Engineer: An aspartate sits partway along the target's helical surface, with an arginine one helical turn further on, so a binder here meets both charges side by side. The target is a DUF4890 domain-containing protein from Bacteroidota, and the binder is a nanobody, numbered sequentially along the chain.
Target sequence: MKNTIILALFILFTAAIPAKAQNKKLNAEQKTELKQRFEDYRARLNLNPIQATEVRAIDSAYLMGLAELKKSSSGKFAKLKKFKGISADRDKKMKGVLNDTQYKQYLEFKEEMKQELKEMNQKQ
Starting nanobody: DVQLQESGGGLVQAGGSLRLSCAASGSISSFRAVGWWRQAPGKEREFVARILNNGRTILADSVKGRFTISIDSAENTLALQMNRLKPEDTAVYYCFARKLLSYWGQGTQVTVSS

Co-folded model of the target and the binder:
């Protein structure tokens, strides 16, 4: 779940944004800032070793689901519906692994990433 | 709506020390992270150090062992203690703060002469 997973999550997060936004390139500063937000979120979770293993597995399955969706020939609305399902499944699994405080932090991280990607897209 | 103001920059000889401060208009404890970036002439801004709202610190590899980042909650200020300064530390140093968005100060010049 190291730098490769962080980069893959960054790429796949842009798939949840409108196609126009997906065509914009992020500069090196923006990529570093997104990577730091991900690193900081994980540091705040204070996962025990069992949770760390399970979170890694949940996020791997999420990334695989998003990668399959990106390769799909489905239309825009079908892809959005499938994305919402993949995201909801991740949330449900995280709720089973994380305690209430950790799960709140996870949800705040999702909102933080969404807003930052939106702002970076608009500033480009 | 968030205002950050750096101070403490200046000219120092290699091997010397400087302490930067950053005052914030809002409570520093309300941010998820606060820290420092720097920009040398002709280069992109680069990360220096940050401290998280749970107290954890992260420093760039190039400054580990030489720089220390801290928060004074009573003064509502962020500090960067820079020791054993090198000419390659010459840059404008920017304070930053993160919530949902990132906020930046105007910067303070640090010049390290050989």
């Amino acid at each position: 779940m190291k730098n490769t997973i962080i980069l893959a999550l960054f790429i796949l997060f842009t798939a949840a944004i409108p196609a126009k936004a997906q065509n914009k390139k992020l500069n090196a500063e923006q990529k570093t800032e997104l990577k730091q937000r991900f690193e900081d979120y994980r540091a705040r979770l204070n996962l025990n070793p069992i949770q760390a293993t399970e979170v890694r597995a949940i996020d791997s399955a999420y990334l695989m689901g998003l990668a399959e969706l990106k390769k799909s020939s489905s239309g825009k609305f079908a892809k959005l519906k499938k994305f919402k399902g993949i995201s909801a499944d991740r949330d449900k699994k995280m709720k089973g692994v994380l305690n209430d405080t950790q799960y709140k932090q996870y949800l705040e991280f999702k909102e933080e990433m969404k807003q930052e990607l939106k702002e970076m897209n608009q500033k480009q | 709506d968030v205002q950050l103001q750096e101070s403490g920059g200046g000219l120092v000889q290699a091997g010397g020390s400087l302490r930067l401060s950053c005052a914030a208009s809002g409570s520093i404890s309300s941010f998820r992270a606060v820290g420092w970036w720097r920009q040398a002439p002709g280069k992109e801004r680069e990360f220096v150090a940050r401290i998280l709202n749970n107290g954890r610190t992260i420093l760039a590899d190039s400054v580990k062992g030489r720089f220390t980042i801290s928060i004074d909650s009573a003064e509502n200020t962020l500090a960067l203690q820079m020791n054993r300064l090198k000419p390659e530390d010459t840059a404008v140093y920017y304070c930053f703060a993160r919530k949902l968005l990132s906020y930046w100060g105007q910067g303070t010049q640090v010049t390290v002469s050989s």
What holds the template in place?

Analyst: The aspartate is the target's Asp40, and the arginine is its Arg44. In the template, the binder's Arg50 forms a salt bridge with Asp40 and Leu52 packs against it, both from CDR2. Arg32 in CDR1 lies near Arg44 but also pairs with the target's Glu108 and Glu112. In CDR3, Arg98 pairs with Glu33. Framework residues Trp37, Arg45 and Phe47 cover Glu29, Thr32 and Gln36. All of this, structures and binding outcomes alike, is computed, and no experiment stands behind it.

Engineer: Start with Leu52 in CDR2. What does L52Y do?

Analyst: This mutant is expected to be a much weaker binder, so the template stays. Leu52 rests on the target's Asp40, whereas Tyr52 gives no pose that can be trusted. Tyrosine is larger, and it may not fit the space that leucine fills.

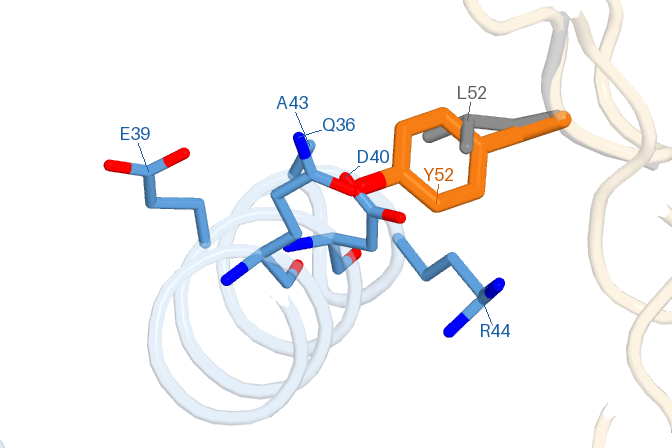
Close-up of L52Y laid onto the earlier design's pose, with the old side chain in gray, the new one in orange and target residues including Asp40 and Arg44 in blue. Dashes in these pictures mark polar contacts in a single prediction; only those that persist from model to model count as bonds in the text.

Engineer: Now two arginines: Arg32 in CDR1 and Arg56 in CDR2. How does R32S/R56T fare?

Analyst: Affinity is expected to stay about the same, and the template is kept. Arg32 packs on the target's Arg44 and pairs with Glu108 and Glu112, while Ser32 only grazes Arg44. Arg56 lies against Ala43, and Thr56 keeps no lasting contact. Perhaps Arg32 gains little overall because its attraction to the glutamates is offset by repulsion from Arg44.

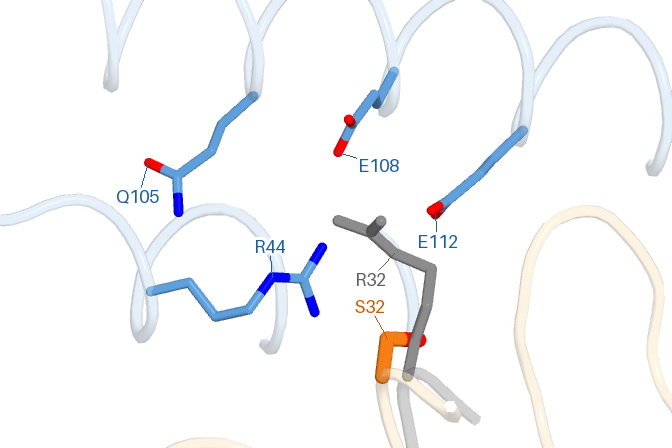
Close-up of R32S, with the target's Arg44, Gln105, Glu108 and Glu112.

Engineer: Return to Leu52 and add Leu100 from CDR3. What about L52Y/L100N?

Analyst: The pair is expected to reduce affinity greatly, and it is not adopted. Leu52 starts on the target's Asp40 and Leu100 on Glu112, but the model places neither replacement reliably. L52Y is predicted to do great harm by itself, so this mutant says little about L100N.

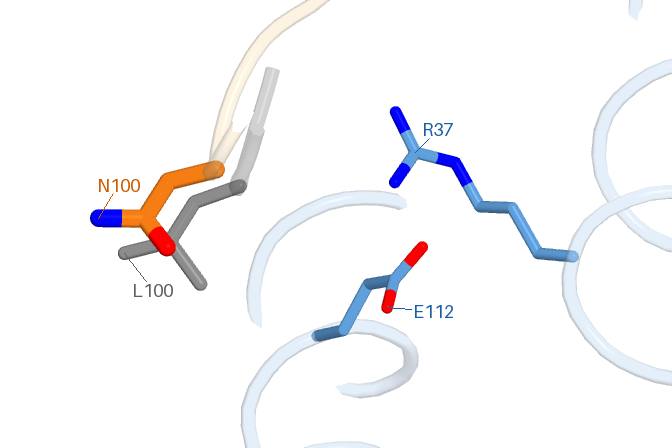
Close-up of L100N laid onto the earlier design's pose, with the target's Arg37 and Glu112.

Engineer: Suppose position 32 reverses its charge while Leu100 changes again: R32E/L100N?

Analyst: It is expected to be a weaker binder, so the template holds. Glu32 now sits near the target's Glu112, where Arg32 had a salt bridge, and repulsion between like charges probably contributes. Asn100 gains a hydrogen bond from its backbone to Arg37, and the binder's Arg56 gains one to the backbone of Ala43. Against that, the binder's Arg98 loses its contacts with Glu33 and its hydrogen bond to Gln36. The two mutations can't be judged separately.

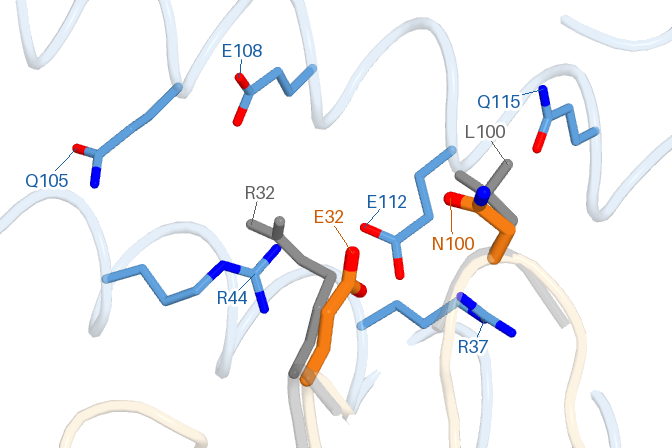
Close-up of R32E and L100N, with target residues including Arg37, Arg44, Glu108 and Glu112.

Engineer: Next, R32S joined by a swap between two positive residues in CDR3: R32S/K99R?

Analyst: No real change in affinity is expected, and the template is retained. Ser32 again makes only slight contact with the target's Arg44. Lys99 reaches Arg37 with a hydrogen bond from its backbone, and Arg99 does the same. That may be why the swap matters so little: the contact doesn't depend on the side chain.

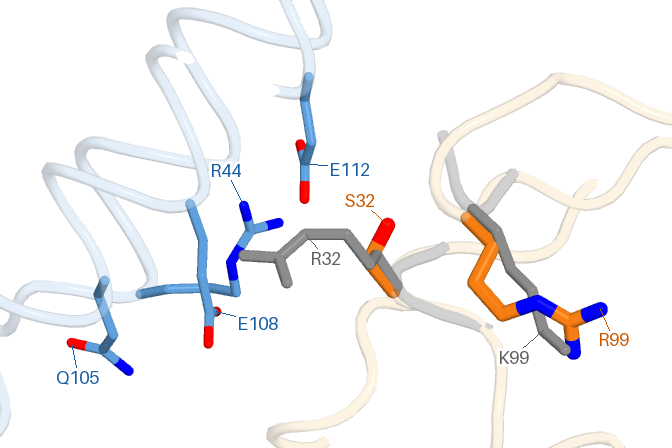
Close-up of R32S and K99R, with the target's Arg44, Gln105, Glu108 and Glu112.

Engineer: Ser102 lies at the end of CDR3. What does S102H do alone?

Analyst: It is expected to hurt, so serine stays. Ser102 hydrogen-bonds to the target's Glu33 and Arg37, while His102 has no dependable modelled position. The contacts therefore don't show why histidine does worse.

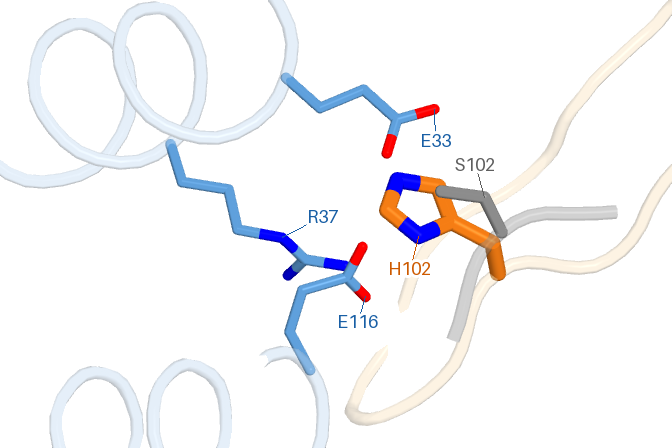
Close-up of S102H, with the target's Glu33, Arg37 and Glu116.

Engineer: Consider replacing two binder arginines, one in CDR1 and one in CDR3: R32N/R98Y.

Analyst: This mutant is expected to enhance affinity, and both mutations enter the template. Asn32 still packs on the target's Arg44 and hydrogen-bonds to Glu112. Arg98 gives up its salt bridge with Glu33, but Tyr98 packs on Arg37, Asp40 and Glu112 and hydrogen-bonds to Asp40. Nearby, Asn54 gains a hydrogen bond to the backbone of Ala43, and Phe96 now packs on Glu33. A likely benefit is less repulsion, since both lost arginines sat near arginines of the target. How much each mutation contributes is unknown.

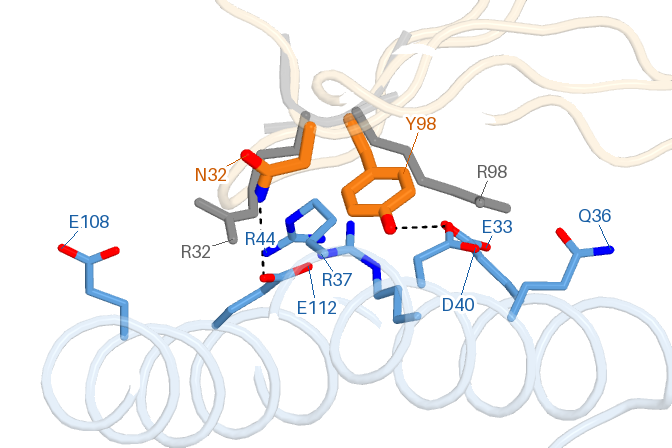
Close-up of R32N and R98Y, with target residues including Arg37, Asp40, Arg44 and Glu112.

Engineer: With Asn32 and Tyr98 in place, try two hydrophobic swaps, in CDR2 and CDR3: I58M/F96I.

Analyst: Affinity is expected to drop sharply, and neither mutation is kept. Ile58 only brushes the target's Asp40, while Phe96 packs on Glu33. Neither new side chain can be placed with confidence, so the contacts don't reveal which swap does the damage.

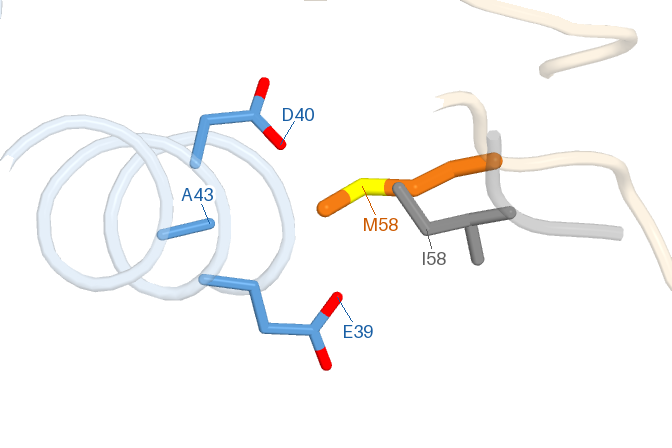
Close-up of I58M, with the target's Glu39, Asp40 and Ala43.

Engineer: Back to Ser102, this time with a positive charge: S102R?

Analyst: It is expected to bind about as well as the template, which remains unchanged. Ser102 hydrogen-bonds to the target's Glu33, Arg37 and Glu116. Arg102 instead forms a salt bridge with Glu33 but comes close to Arg37, so attraction and repulsion may roughly cancel. Leu100 also gains contact with Glu111, while Phe96 loses its contact with Glu33.

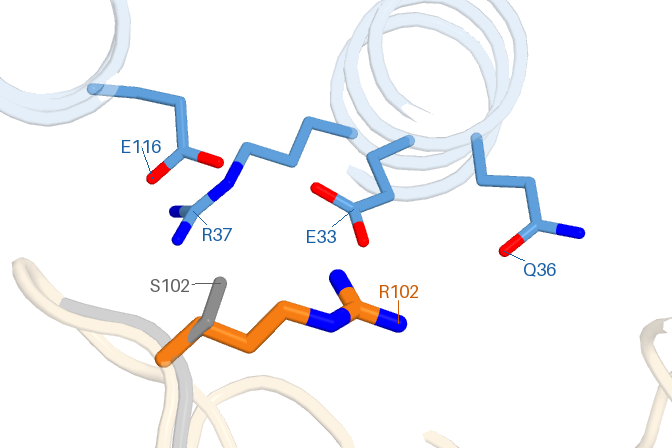
Close-up of S102R, with the target's Glu33, Gln36, Arg37 and Glu116.

Engineer: What if asparagine replaces both Leu52 and the new Tyr98, as L52N/Y98N?

Analyst: The double mutant is expected to be a far weaker binder, so Leu52 and Tyr98 stay. Leu52 packs on the target's Asp40 and Arg44, and Tyr98 covers Arg37, Asp40 and Glu112. Neither asparagine has a reliable modelled position. Both swaps give up hydrophobic surface, a plausible cost, though the two effects can't be separated.

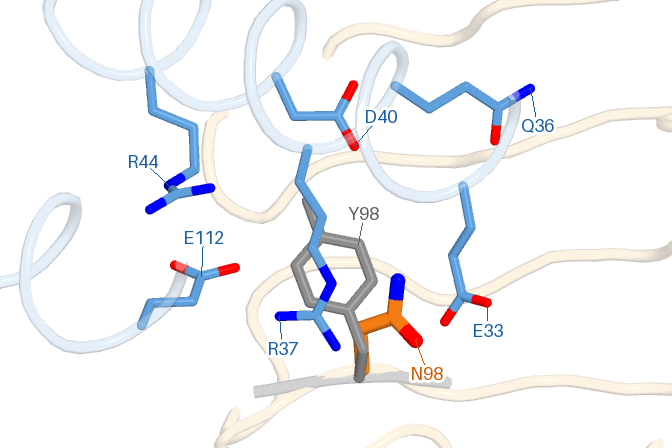
Close-up of Y98N laid onto the earlier design's pose, with target residues including Arg37, Asp40 and Glu112.

Engineer: Two more CDR2 positions now, one gaining a negative charge and one losing a positive charge: N53D/R56I.

Analyst: Together they are expected to help, and both join the template. Asn53 makes only marginal contact with the target's Arg44, whereas Asp53 forms a salt bridge with it. Ile56 packs on Ala43, just as Arg56 did. The attraction between Asp53 and Arg44 is a reasonable explanation, but the pair doesn't show what each mutation adds.

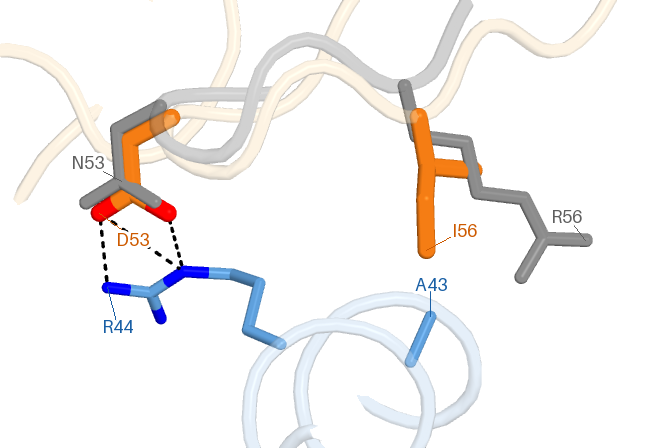
Close-up of N53D and R56I, with the target's Ala43 and Arg44.

Engineer: How does F96I/Y98E do, with both changes in CDR3?

Analyst: It is expected to reduce affinity severely, and the template is left alone. Phe96 touches the target's Glu33 only lightly here, and Ile96 has no stable contact. Tyr98 packs on Arg37 and hydrogen-bonds to Asp40, but Glu98 brings a negative charge up to that aspartate. Repulsion there probably hurts, though F96I may also play a part.

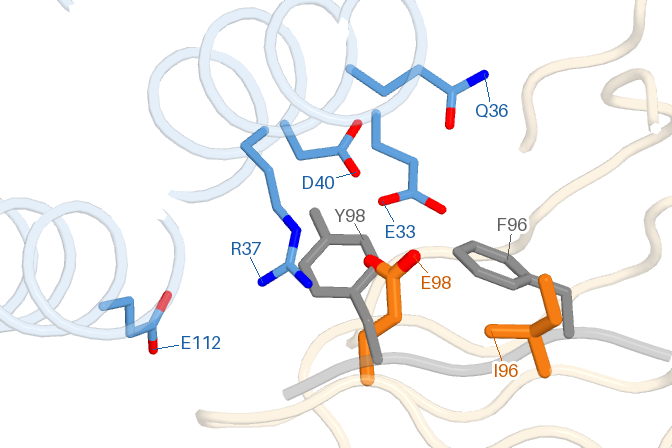
Close-up of F96I and Y98E, with target residues including Glu33, Arg37 and Asp40.

Engineer: Leu100 again, with a slightly smaller hydrophobic residue and nothing else changed: L100V?

Analyst: This one is expected to enhance affinity, and Val100 is carried forward. It keeps what Leu100 had: packing on the target's Glu112 and Gln115, plus a hydrogen bond from its backbone to Arg37. The binder's Arg50 even loses its salt bridge with Glu39. The predicted gain belongs to this single mutation, but the contacts don't explain it.

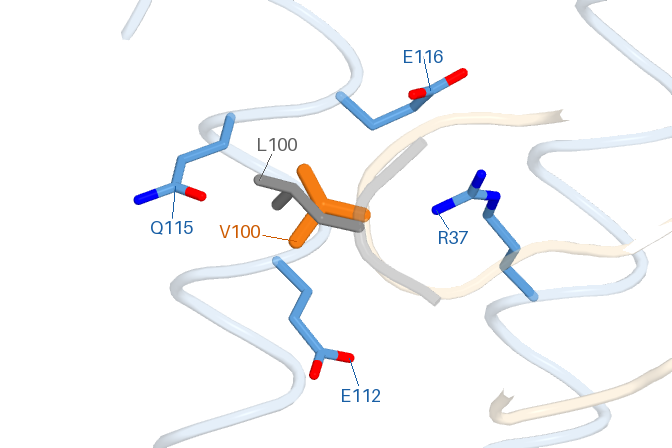
Close-up of L100V, with the target's Arg37, Glu112, Gln115 and Glu116.

Engineer: Asp53 and Tyr98 are both in the template now. What happens with D53Y/Y98N?

Analyst: The mutant is expected to be much weaker, so neither mutation is taken up. Tyr53 still packs on the target's Arg44 but has no salt bridge, and losing that charge pairing may contribute. Asn98 keeps Tyr98's contacts with Arg37 and Asp40. The whole pose shifts, however: Asn32 loses its hydrogen bond to Glu112, and Asn54 loses the one to the backbone of Ala43. New contacts with Asp40 and Glu29 don't make up for this in the prediction.

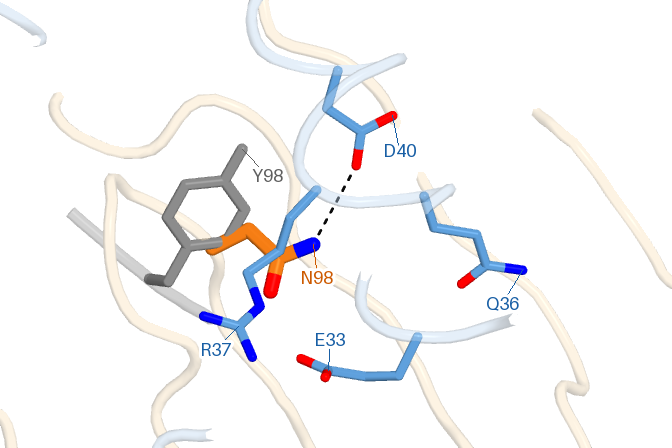
Close-up of Y98N, with the target's Glu33, Gln36, Arg37 and Asp40.

Engineer: And two aromatic rings side by side in CDR2, L52H/D53W?

Analyst: Affinity is expected to fall a long way, and the template stands. Leu52 packs on the target's Asp40 and Arg44, and Asp53 holds Arg44 through a salt bridge. The model finds no trustworthy place for either new side chain. Trp53 cannot supply the lost negative charge, which may be part of the problem, but L52H could matter as much.

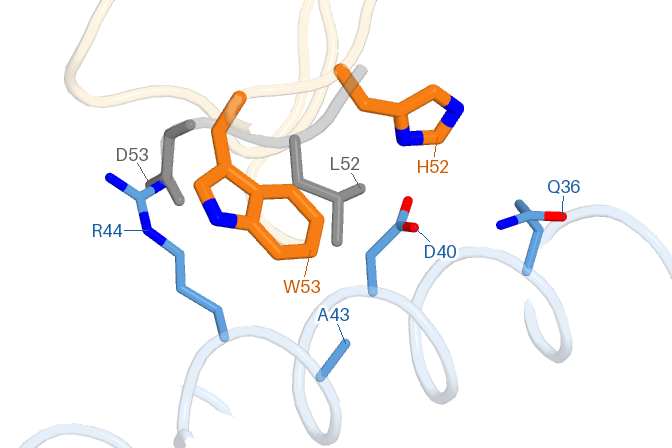
Close-up of L52H and D53W, with the target's Gln36, Asp40, Ala43 and Arg44.

Engineer: Finally, phenylalanine at two positions: L52F/Y98F?

Analyst: It is expected to hurt badly, and the template is unchanged. Leu52 packs on the target's Asp40 and Arg44, while Tyr98 packs on Arg37 and hydrogen-bonds to Asp40. Neither phenylalanine is placed reliably. Phe98 has no hydroxyl group with which to bond to Asp40, a likely loss, although L52F may be just as costly.

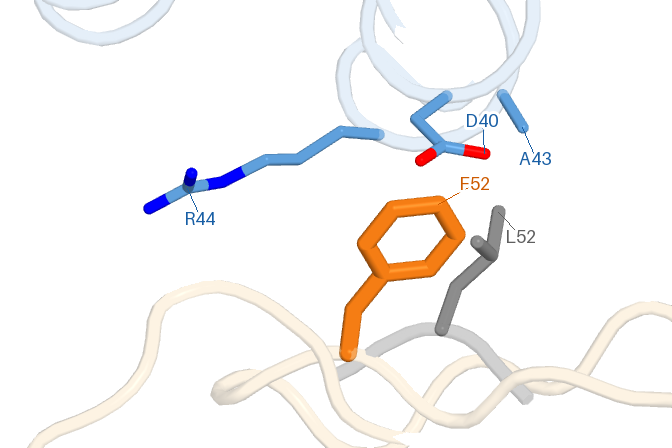
Close-up of L52F, with the target's Asp40, Ala43 and Arg44.

Engineer: Which design comes out best overall?

Analyst: The template carrying R32N, N53D, R56I, R98Y and L100V. It is expected to be a far stronger binder than the starting nanobody, though confidence in its modelled interface is only moderate.
Best design: DVQLQESGGGLVQAGGSLRLSCAASGSISSFNAVGWWRQAPGKEREFVARILDNGITILADSVKGRFTISIDSAENTLALQMNRLKPEDTAVYYCFAYKVLSYWGQGTQVTVSS

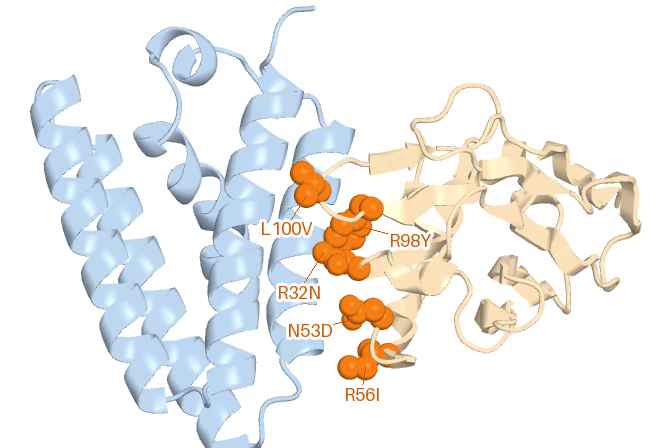
The whole final complex, with the target in pale blue, the binder in pale orange and the side chains that differ from the start as orange spheres.

Engineer: So what does this target want from a binder?

Analyst: The predictions favor matching its alternating charges. Facing Arg44, they favor a negative Asp53 and a neutral, polar Asn32. Ser32 appears tolerable, while Glu32 does poorly in its one pairing, close to Glu112. Around Asp40, they favor leucine at 52 and tyrosine at 98. Every replacement tried at either position comes with a large predicted loss, though only L52Y is tested alone.

In CDR3, a compact hydrophobic residue suits position 100, with valine preferred to leucine. Phe96 is worth keeping, with some doubt, because F96I appears only in pairs that fail. Serine suits position 102: arginine gives no gain and histidine is worse. Ile56 sits well against Ala43, but its own benefit is unproven. Arg50, Trp37, Arg45 and Phe47 also carry contacts, and since none of them is varied, keeping them is simply the cautious choice.

What to avoid, on these predictions, is a positive charge crowding Arg37 or Arg44, a negative one beside Asp40 or Glu112, and any replacement of Leu52 tried so far.